Side-chain swaps in a minibinder against a leucine-rich repeat protein

The target was a leucine-rich repeat protein from Methanosarcina thermophila.

Target sequence: MELREIKDLIIKAKESNATMLDLSCQKLTSLPPEISKLENLKTLCMSCNKLISLPPEISKLENLTELEMSENQLTSLPPEISKLKNLTSLNISCNQLTSLPPKILELGLDIKWKYQFLQEGIFLEGNPLENPPIEIVKKGREDVINYFKFLEYGKSNH

Starting minibinder: SNYSYEEILELYPFFMQRTRRRYDHAVANGDEEKARHFKAILDRQPEIDRLLAQGRIGEMLALIRQ

Folding the sequences together gives this model.
């Protein structure tokens, strides 16, 4: 689907007050900022695309509860994702993330490995994670919290 | 974790639509492992639909997660 067609789809979704939008497998390399117009959106699926990053305007989707971004090329998450306070499911599996920003913990979600339908949490399987190490991620949120606390202790003790 | 039956009825059609699209994409790219995974869910859809209609959510999810 061409970029103009994606923008037209967003406009139509705005006009219908859509609560769900599926943009999966559309060969997207970027998501247009117009996505922020979908104020009623609760579920956004962008899986199976070529996204390297998300626009910061994603944070304006304040009603978002499910964000599906698996099977992209994400190398980082925008800091604004922590502002999605209603988010219950964040699937970022099968991307290119080598680290998680500590701010992701502000979402208040469990840290999990494998995605399953109707499970809450942040799902990370299939990323080349180094920080935290995959073994820490698989142990869950508390171990990730402790890992980041330990890491900050090491930095401040020079 | 506390999805109501009504919420599941709203989410399930989008999950199955996404599953079919991901299956088609996996086939087109020659990803045999993903294609088998999604095909297995799609092949079980009639039974999954029946369990959903009967309110048997735990069994429905078990079939999806196989």
């Amino acid at each position: 689907m061409e970029l103009r067609e994606i923008k037209d789809l967003i406009i139509k979704a705005k006009e219908s007050n859509a609560t769900m939008l599926d943009l999966s497998c559309q060969k997207l390399t970027s998501l247009p900022p117009e996505i922020s117009k979908l104020e009623n959106l609760k579920t956004l699926c962008m899986s199976c695309n070529k996204l390297i990053s998300l626009p910061p305007e994603i944070s304006k989707l304040e009603n978002l509860t499910e964000l599906e971004m698996s099977e992209n090329q994400l190398t980082s998450l925008p800091p604004e994702i922590s502002k999605l306070k209603n988010l219950t499911s964040l699937n970022i599996s099968c991307n290119q993330l080598t680290s998680l920003p500590p701010k992701i913990l502000e979402l208040g979600l469990d840290i999990k490995w494998k995605y399953q339908f109707l499970q809450e949490g942040i799902f990370l399987e299939g990323n080349p994670l180094e920080n935290p190490p995959i073994e820490i991620v698989k142990k869950g949120r508390e171990d990730v919290i402790n890992y980041f606390k330990f890491l900050e202790y090491g930095k401040s003790n020079h | 974790s506390n999805y109501s039956y009504e919420e599941i009825l709203e989410l399930y059609p989008f999950f199955m639509q996404r599953t079919r699209r991901r299956y088609d994409h996996a086939v087109a790219n020659g990803d045999e492992e993903k294609a088998r995974h999604f095909k297995a869910i799609l092949d079980r859809q009639p039974e999954i639909d029946r369990l959903l209609a009967q309110g048997r959510i735990g069994e429905m999810l078990a079939l999806i997660r196989q």

All structures and effects described here are computed predictions, and real binding may differ.

1. The first trial made the swap E10D in the binder's first helix, where the glutamate only grazed target M20. Predicted binding was essentially unchanged, and the starting design remained the incumbent, the best so far. The shorter aspartate rested against M20, but an acidic group probably gains little from a nonpolar methionine.

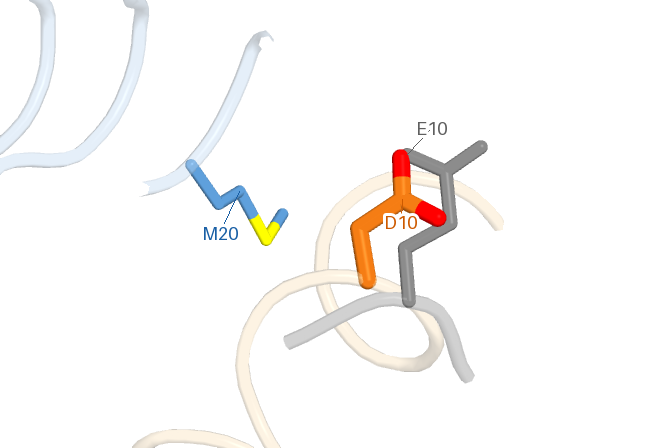
E10D beside target M20, with the old side chain in gray, the new one in orange and the target in blue. Each close-up shows one of several predicted models, with close polar atoms joined by dashes; some don't hold up in repeat predictions, and the text doesn't count them.

2. Q17W replaced a first-helix glutamine that hydrogen-bonded to target D22. The swap was predicted to diminish binding and was dropped. The variant could not be placed reliably on the target, so its contacts were unknown. A bulky indole may be a poor substitute for a flexible amide beside this carboxylate.

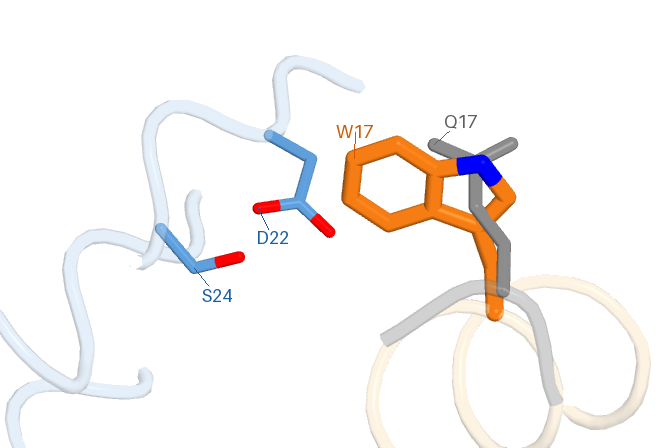
Q17W with target D22 and S24.

3. R18Y+R21Y exchanged two first-helix arginines. Binder R18 lay against target C45 and E68, while binder R21 formed a salt bridge with target D22, hydrogen-bonded to D22 and S24, and touched C25. Predicted binding was sharply reduced, and the incumbent stayed. No trustworthy binding mode emerged. Losing positive charge near acidic residues or adding rigid rings could have been responsible, and the two swaps could not be judged separately.

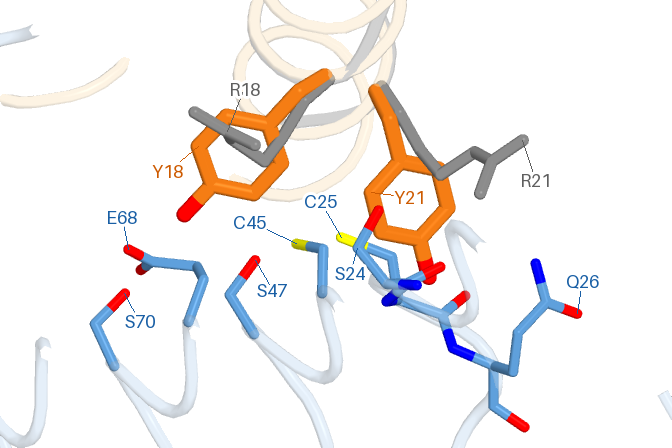
R18Y+R21Y laid onto the earlier design's pose, with target residues including S24, C25, C45 and E68.

4. P13A+R21K changed a first-helix proline that had no lasting target contact, along with the arginine that engaged target D22 and S24. The pair was predicted to boost binding and entered the incumbent. Binder K21 kept the D22 salt bridge and hydrogen bonding to S24. Binder L11 gained target L118 and binder F14 gained target L21 and T43, although binder I8 left L118 and Q17 lost its bond to D22. Lysine preserved the charge and alanine may have made the helix more regular, but neither swap was tested alone.

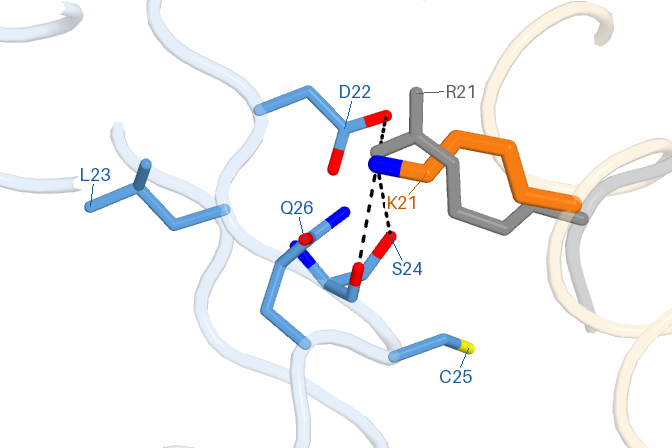
R21K with target D22, L23, S24, C25 and Q26.

5. Next came L11V+L61W. Both binder leucines, in the first and third helices respectively, touched target F117 and L118, and L11 also reached M20. Predicted binding was greatly reduced, so neither swap was kept. W61 retained its partners, but V11 scarcely reached its own. Binder Y3 also lost target L118, and binder R65 no longer lay against Q116. The short valine probably left a hydrophobic patch underfilled, though the bulk of tryptophan may have contributed.

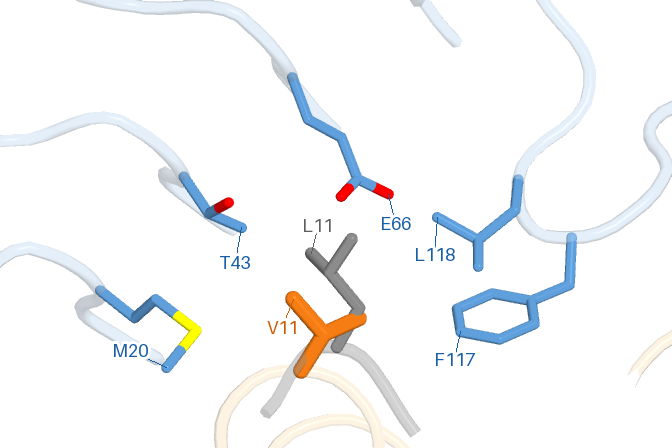
L11V among target M20, T43, E66, F117 and L118.

6. A26Y+F38Y altered a first-helix alanine with no steady partner and a second-helix phenylalanine that just brushed target E71. Predicted binding improved, making this variant the incumbent. Both tyrosines hydrogen-bonded to E71, and Y26 also lay against target C48 and E71. Elsewhere, binder R22 gained a hydrogen bond to target S47. Tyrosine plausibly suited this spot because its ring covers surface while its hydroxyl donates to a carboxylate, though the share of each swap was unknown.

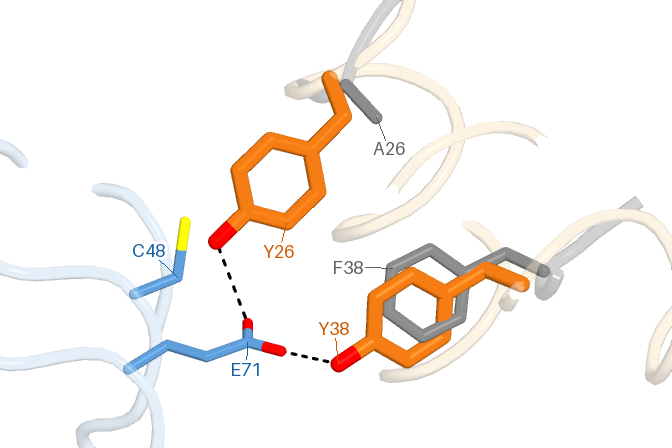
A26Y+F38Y with target C48 and E71.

7. Y26F+I64P removed the hydroxyl that binder Y26 offered target E71 and replaced a third-helix isoleucine resting on target F117. This combination was predicted to diminish binding and was set aside. F26 still touched C48 and E71, without the hydrogen bond. P64 made no stable contact, and binder L61 and R65 lost their hold on F117. Proline lacks the backbone NH that a helix relies on, so local distortion was a likely contributor.

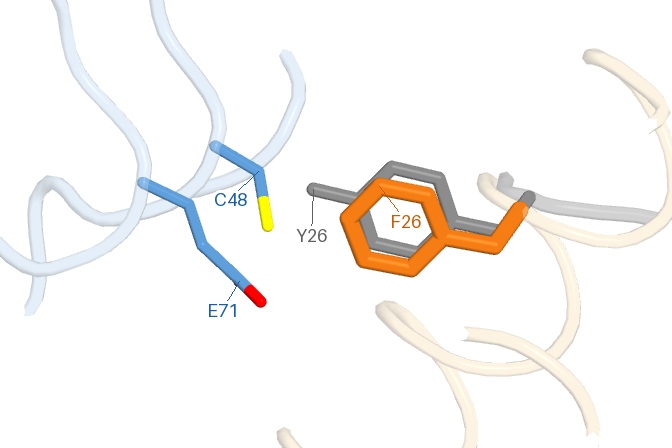
Y26F with target C48 and E71.

8. R22K+Y26A changed two first-helix residues. Binder R22 touched target C25, hydrogen-bonded to S47 and S70, and paired with E68, while binder Y26 engaged target C48 and E71. Predicted binding was about the same, and the incumbent stood. A26 lost the tyrosine's contacts, but K22 kept the polar partners and added a salt bridge to E71. That may have offset the loss, or Y26 may have mattered little while binder Y38 was present.

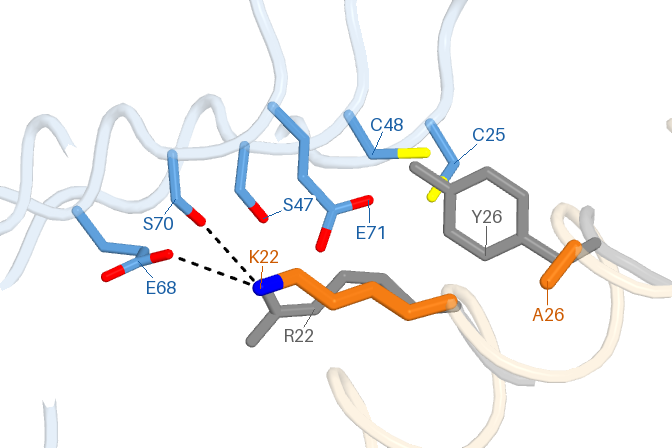
R22K+Y26A with target C25, S47, C48, E68, S70 and E71.

9. E10D was tried again on the current incumbent, where binder E10 still only skimmed target M20. The swap left predicted binding effectively unchanged and was not retained. Aspartate made equally marginal contact. Together with the first trial, this suggested that the length of the acid mattered little at this edge of the interface.

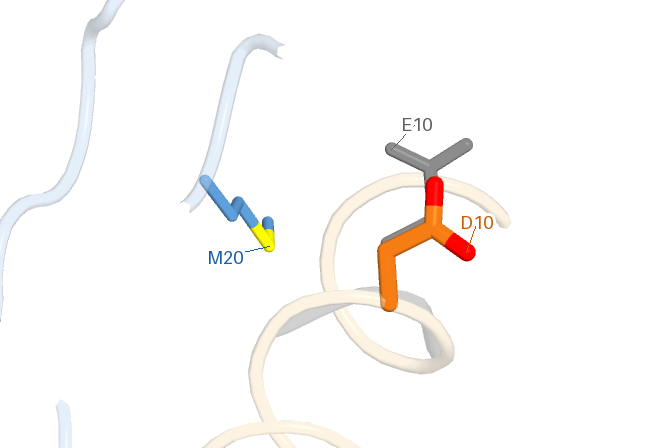
E10D next to target M20.

10. I64V trimmed a carbon from the third-helix residue lying on target F117. Predicted binding held steady, and the incumbent kept I64. Valine still reached F117, which binder Y12 now touched as well. A slightly smaller branched hydrophobe apparently did the same job here.

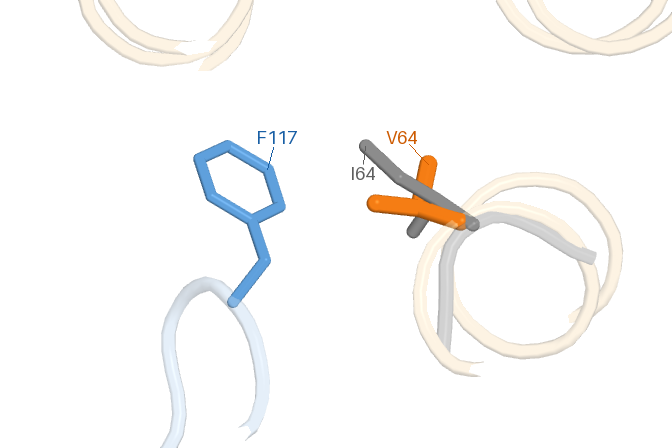
I64V with target F117.

11. In F15R+R65Q, the first-helix phenylalanine had rested on target F117, and the third-helix arginine had touched target Q116 and Q119 while hydrogen-bonding to the F117 backbone. The swaps were predicted to diminish binding severely and were discarded. R15 still met F117, and Q65 still touched Q116 but bonded to the backbone of target Y115 instead. Placing a charge in a hydrophobic patch was probably costly, and the lost F117 backbone bond may have added to the penalty.

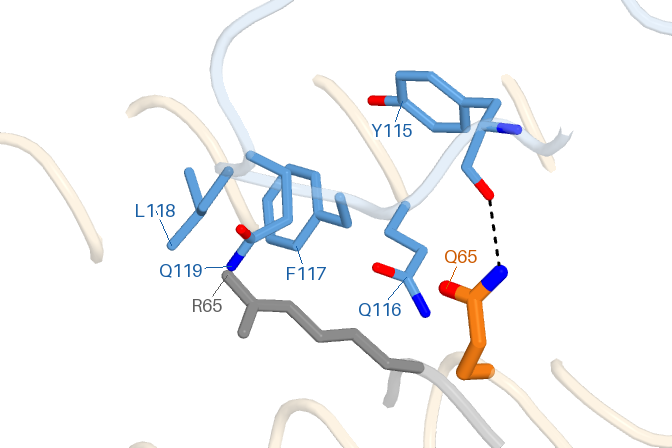
R65Q beside target residues Y115 through Q119.

12. F14D+K21E put two acids into the first helix. Binder F14 had spread across target M20, L21, D22, T43 and C45, and binder K21 had engaged D22 and the S24 backbone. A large reduction in predicted binding followed, leaving the incumbent in place. D14 only grazed M20, and E21 sat close to the like-charged D22. Binder L11 also lost M20. Lost hydrophobic cover and charge repulsion were both plausible causes.

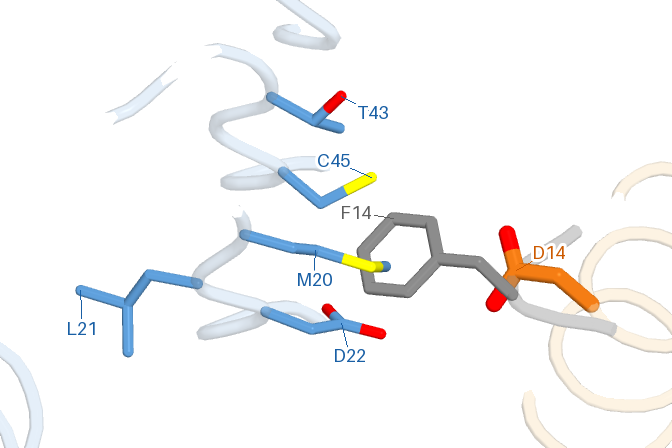
F14D with target M20, L21, D22, T43 and C45.

13. R18T shortened a first-helix arginine that, in this incumbent, touched target C45 and hydrogen-bonded to target Y115. This lone swap was predicted to boost binding and was carried forward. T18 gave up the Y115 bond and nestled against target D22 and C45, while binder I8 regained target L118. A compact side chain may have let the helix settle more comfortably. That would also fit the earlier result with tyrosine here, although that trial included another swap.

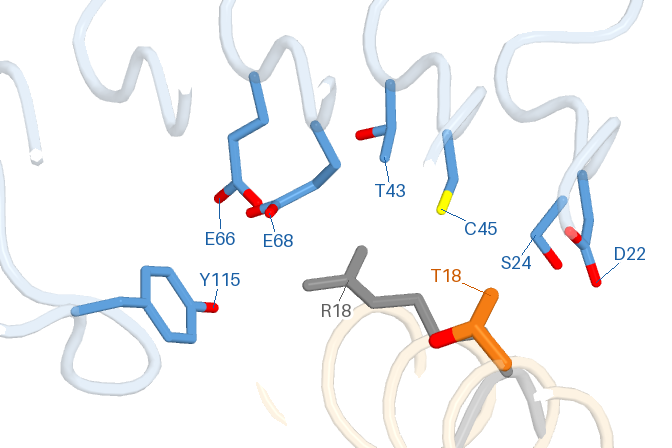
R18T with target residues including D22, C45 and Y115.

14. L11F+I64Y brought aromatic rings to two binder positions, where L11 had touched target M20, F117 and L118, and I64 had touched F117. Predicted binding was reduced, and the incumbent was retained. Both rings kept the same partners, so the local contacts did not explain the result. Farther away, binder R22 lost its salt bridge to target E71, perhaps because the extra bulk shifted the binder.

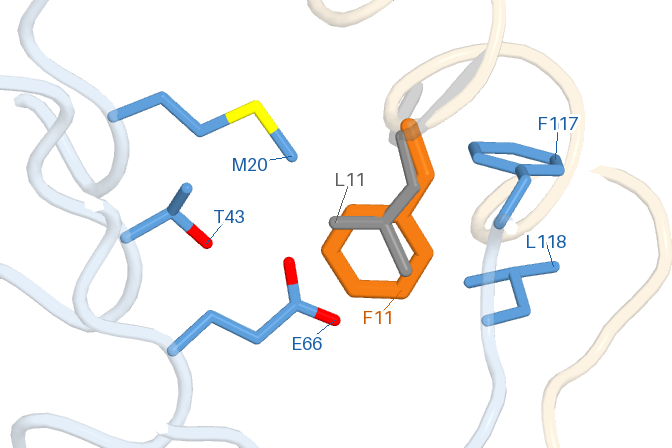
L11F among target M20, T43, E66, F117 and L118.

15. L11I+Y12R changed neighbors in the first helix, both lying against target F117, with L11 also on M20 and L118. Together they were predicted to diminish binding, and neither was adopted. The new side chains kept those partners. Binder Y3 gained a hydrogen bond to target T88 and binder F15 reached T43 and E68, but binder Q17 lost target D22 and binder L61 lost L118. Isoleucine's different branching or a charge beside F117 may have disturbed the fit.

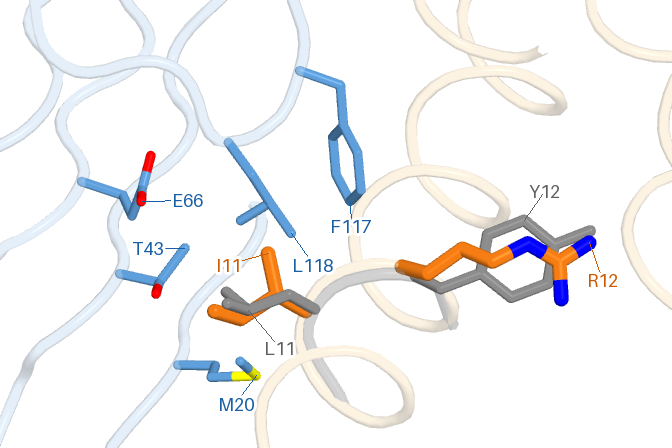
L11I+Y12R with target M20, T43, E66, F117 and L118.

16. L11A+R22F replaced the same binder leucine on target M20, F117 and L118, plus the arginine that now touched target C25, hydrogen-bonded to S70 and paired with E71. Predicted binding was reduced, so the incumbent remained. A11 reached only F117. F22 lay across target S24, C25, S47 and C48 but could not replace the polar bonds. Its new packing probably did not repay those losses and the gap left by alanine.

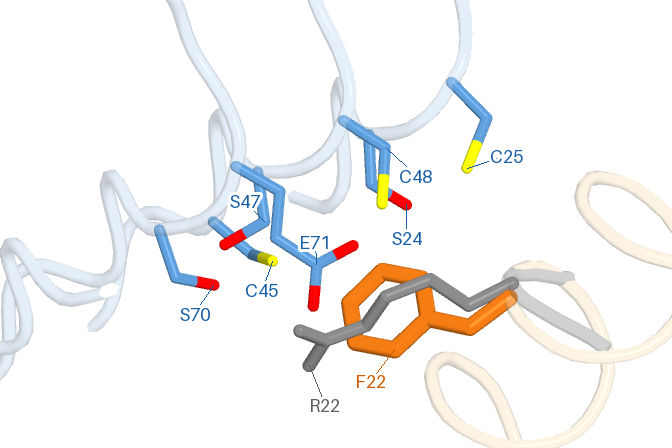
R22F with target residues including S24, C25, S47, C48, S70 and E71.

17. I64L+R65F changed the end of the third helix, where binder I64 touched target F117 and binder R65 touched Q116 and hydrogen-bonded to the F117 backbone. The pair was predicted to diminish binding and was not kept. L64 stayed on F117, and F65 lay against Q116 and F117 without a hydrogen bond. Losing that bond was a plausible cause, though an effect of leucine's shape could not be excluded.

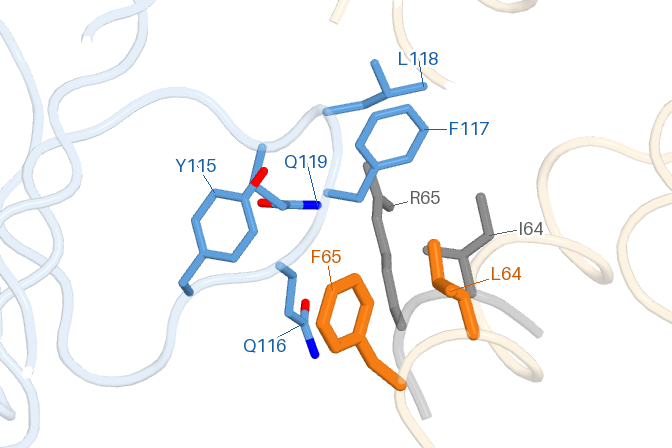
I64L+R65F beside target residues Y115 through Q119.

The best design was the incumbent from trial 13, carrying P13A+R18T+R21K+A26Y+F38Y. Its predicted binding was greatly improved over the start, and its interface was modelled with confidence.

Final sequence: SNYSYEEILELYAFFMQTTRKRYDHYVANGDEEKARHYKAILDRQPEIDRLLAQGRIGEMLALIRQ

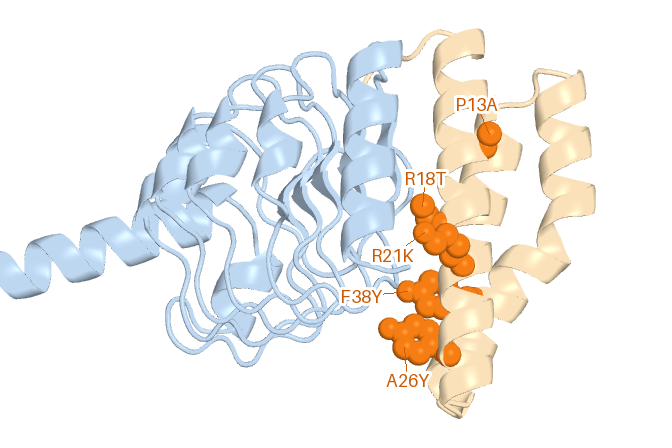
The whole final complex, with the target in pale blue, the binder in pale orange and side chains that differ from the start as orange spheres.

Against this target, the predictions favor well-fitted hydrophobic cover over target M20, F117 and L118, supplied chiefly by binder L11, F14, F15, L61 and I64, with help from Y3, I8 and Y12. Leucine looks preferable at binder position 11, since every variant that replaced it fared worse, although each also carried a second swap. Position 64 accepts isoleucine or valine.

Along the target's polar stretch, the predictions favor positive charges and hydrogen-bond donors. Target D22 and S24 are served by binder K21, with Q17 also bonding to D22 and a compact threonine at position 18 lying over D22 and C45. Target E71 is met by binder R22, K34, Y26 and Y38, though Y26 was dispensable when position 22 was lysine. At the other end, binder R65 bonds to the target's F117 backbone.

The predictions argue against tryptophan at binder position 17. On the less direct evidence of paired swaps, they also disfavor acids facing target D22, charges in the hydrophobic patch, proline within the helices, larger rings at binder positions 11, 61 and 64, and aromatic side chains at binder positions 18, 21, 22 and 65.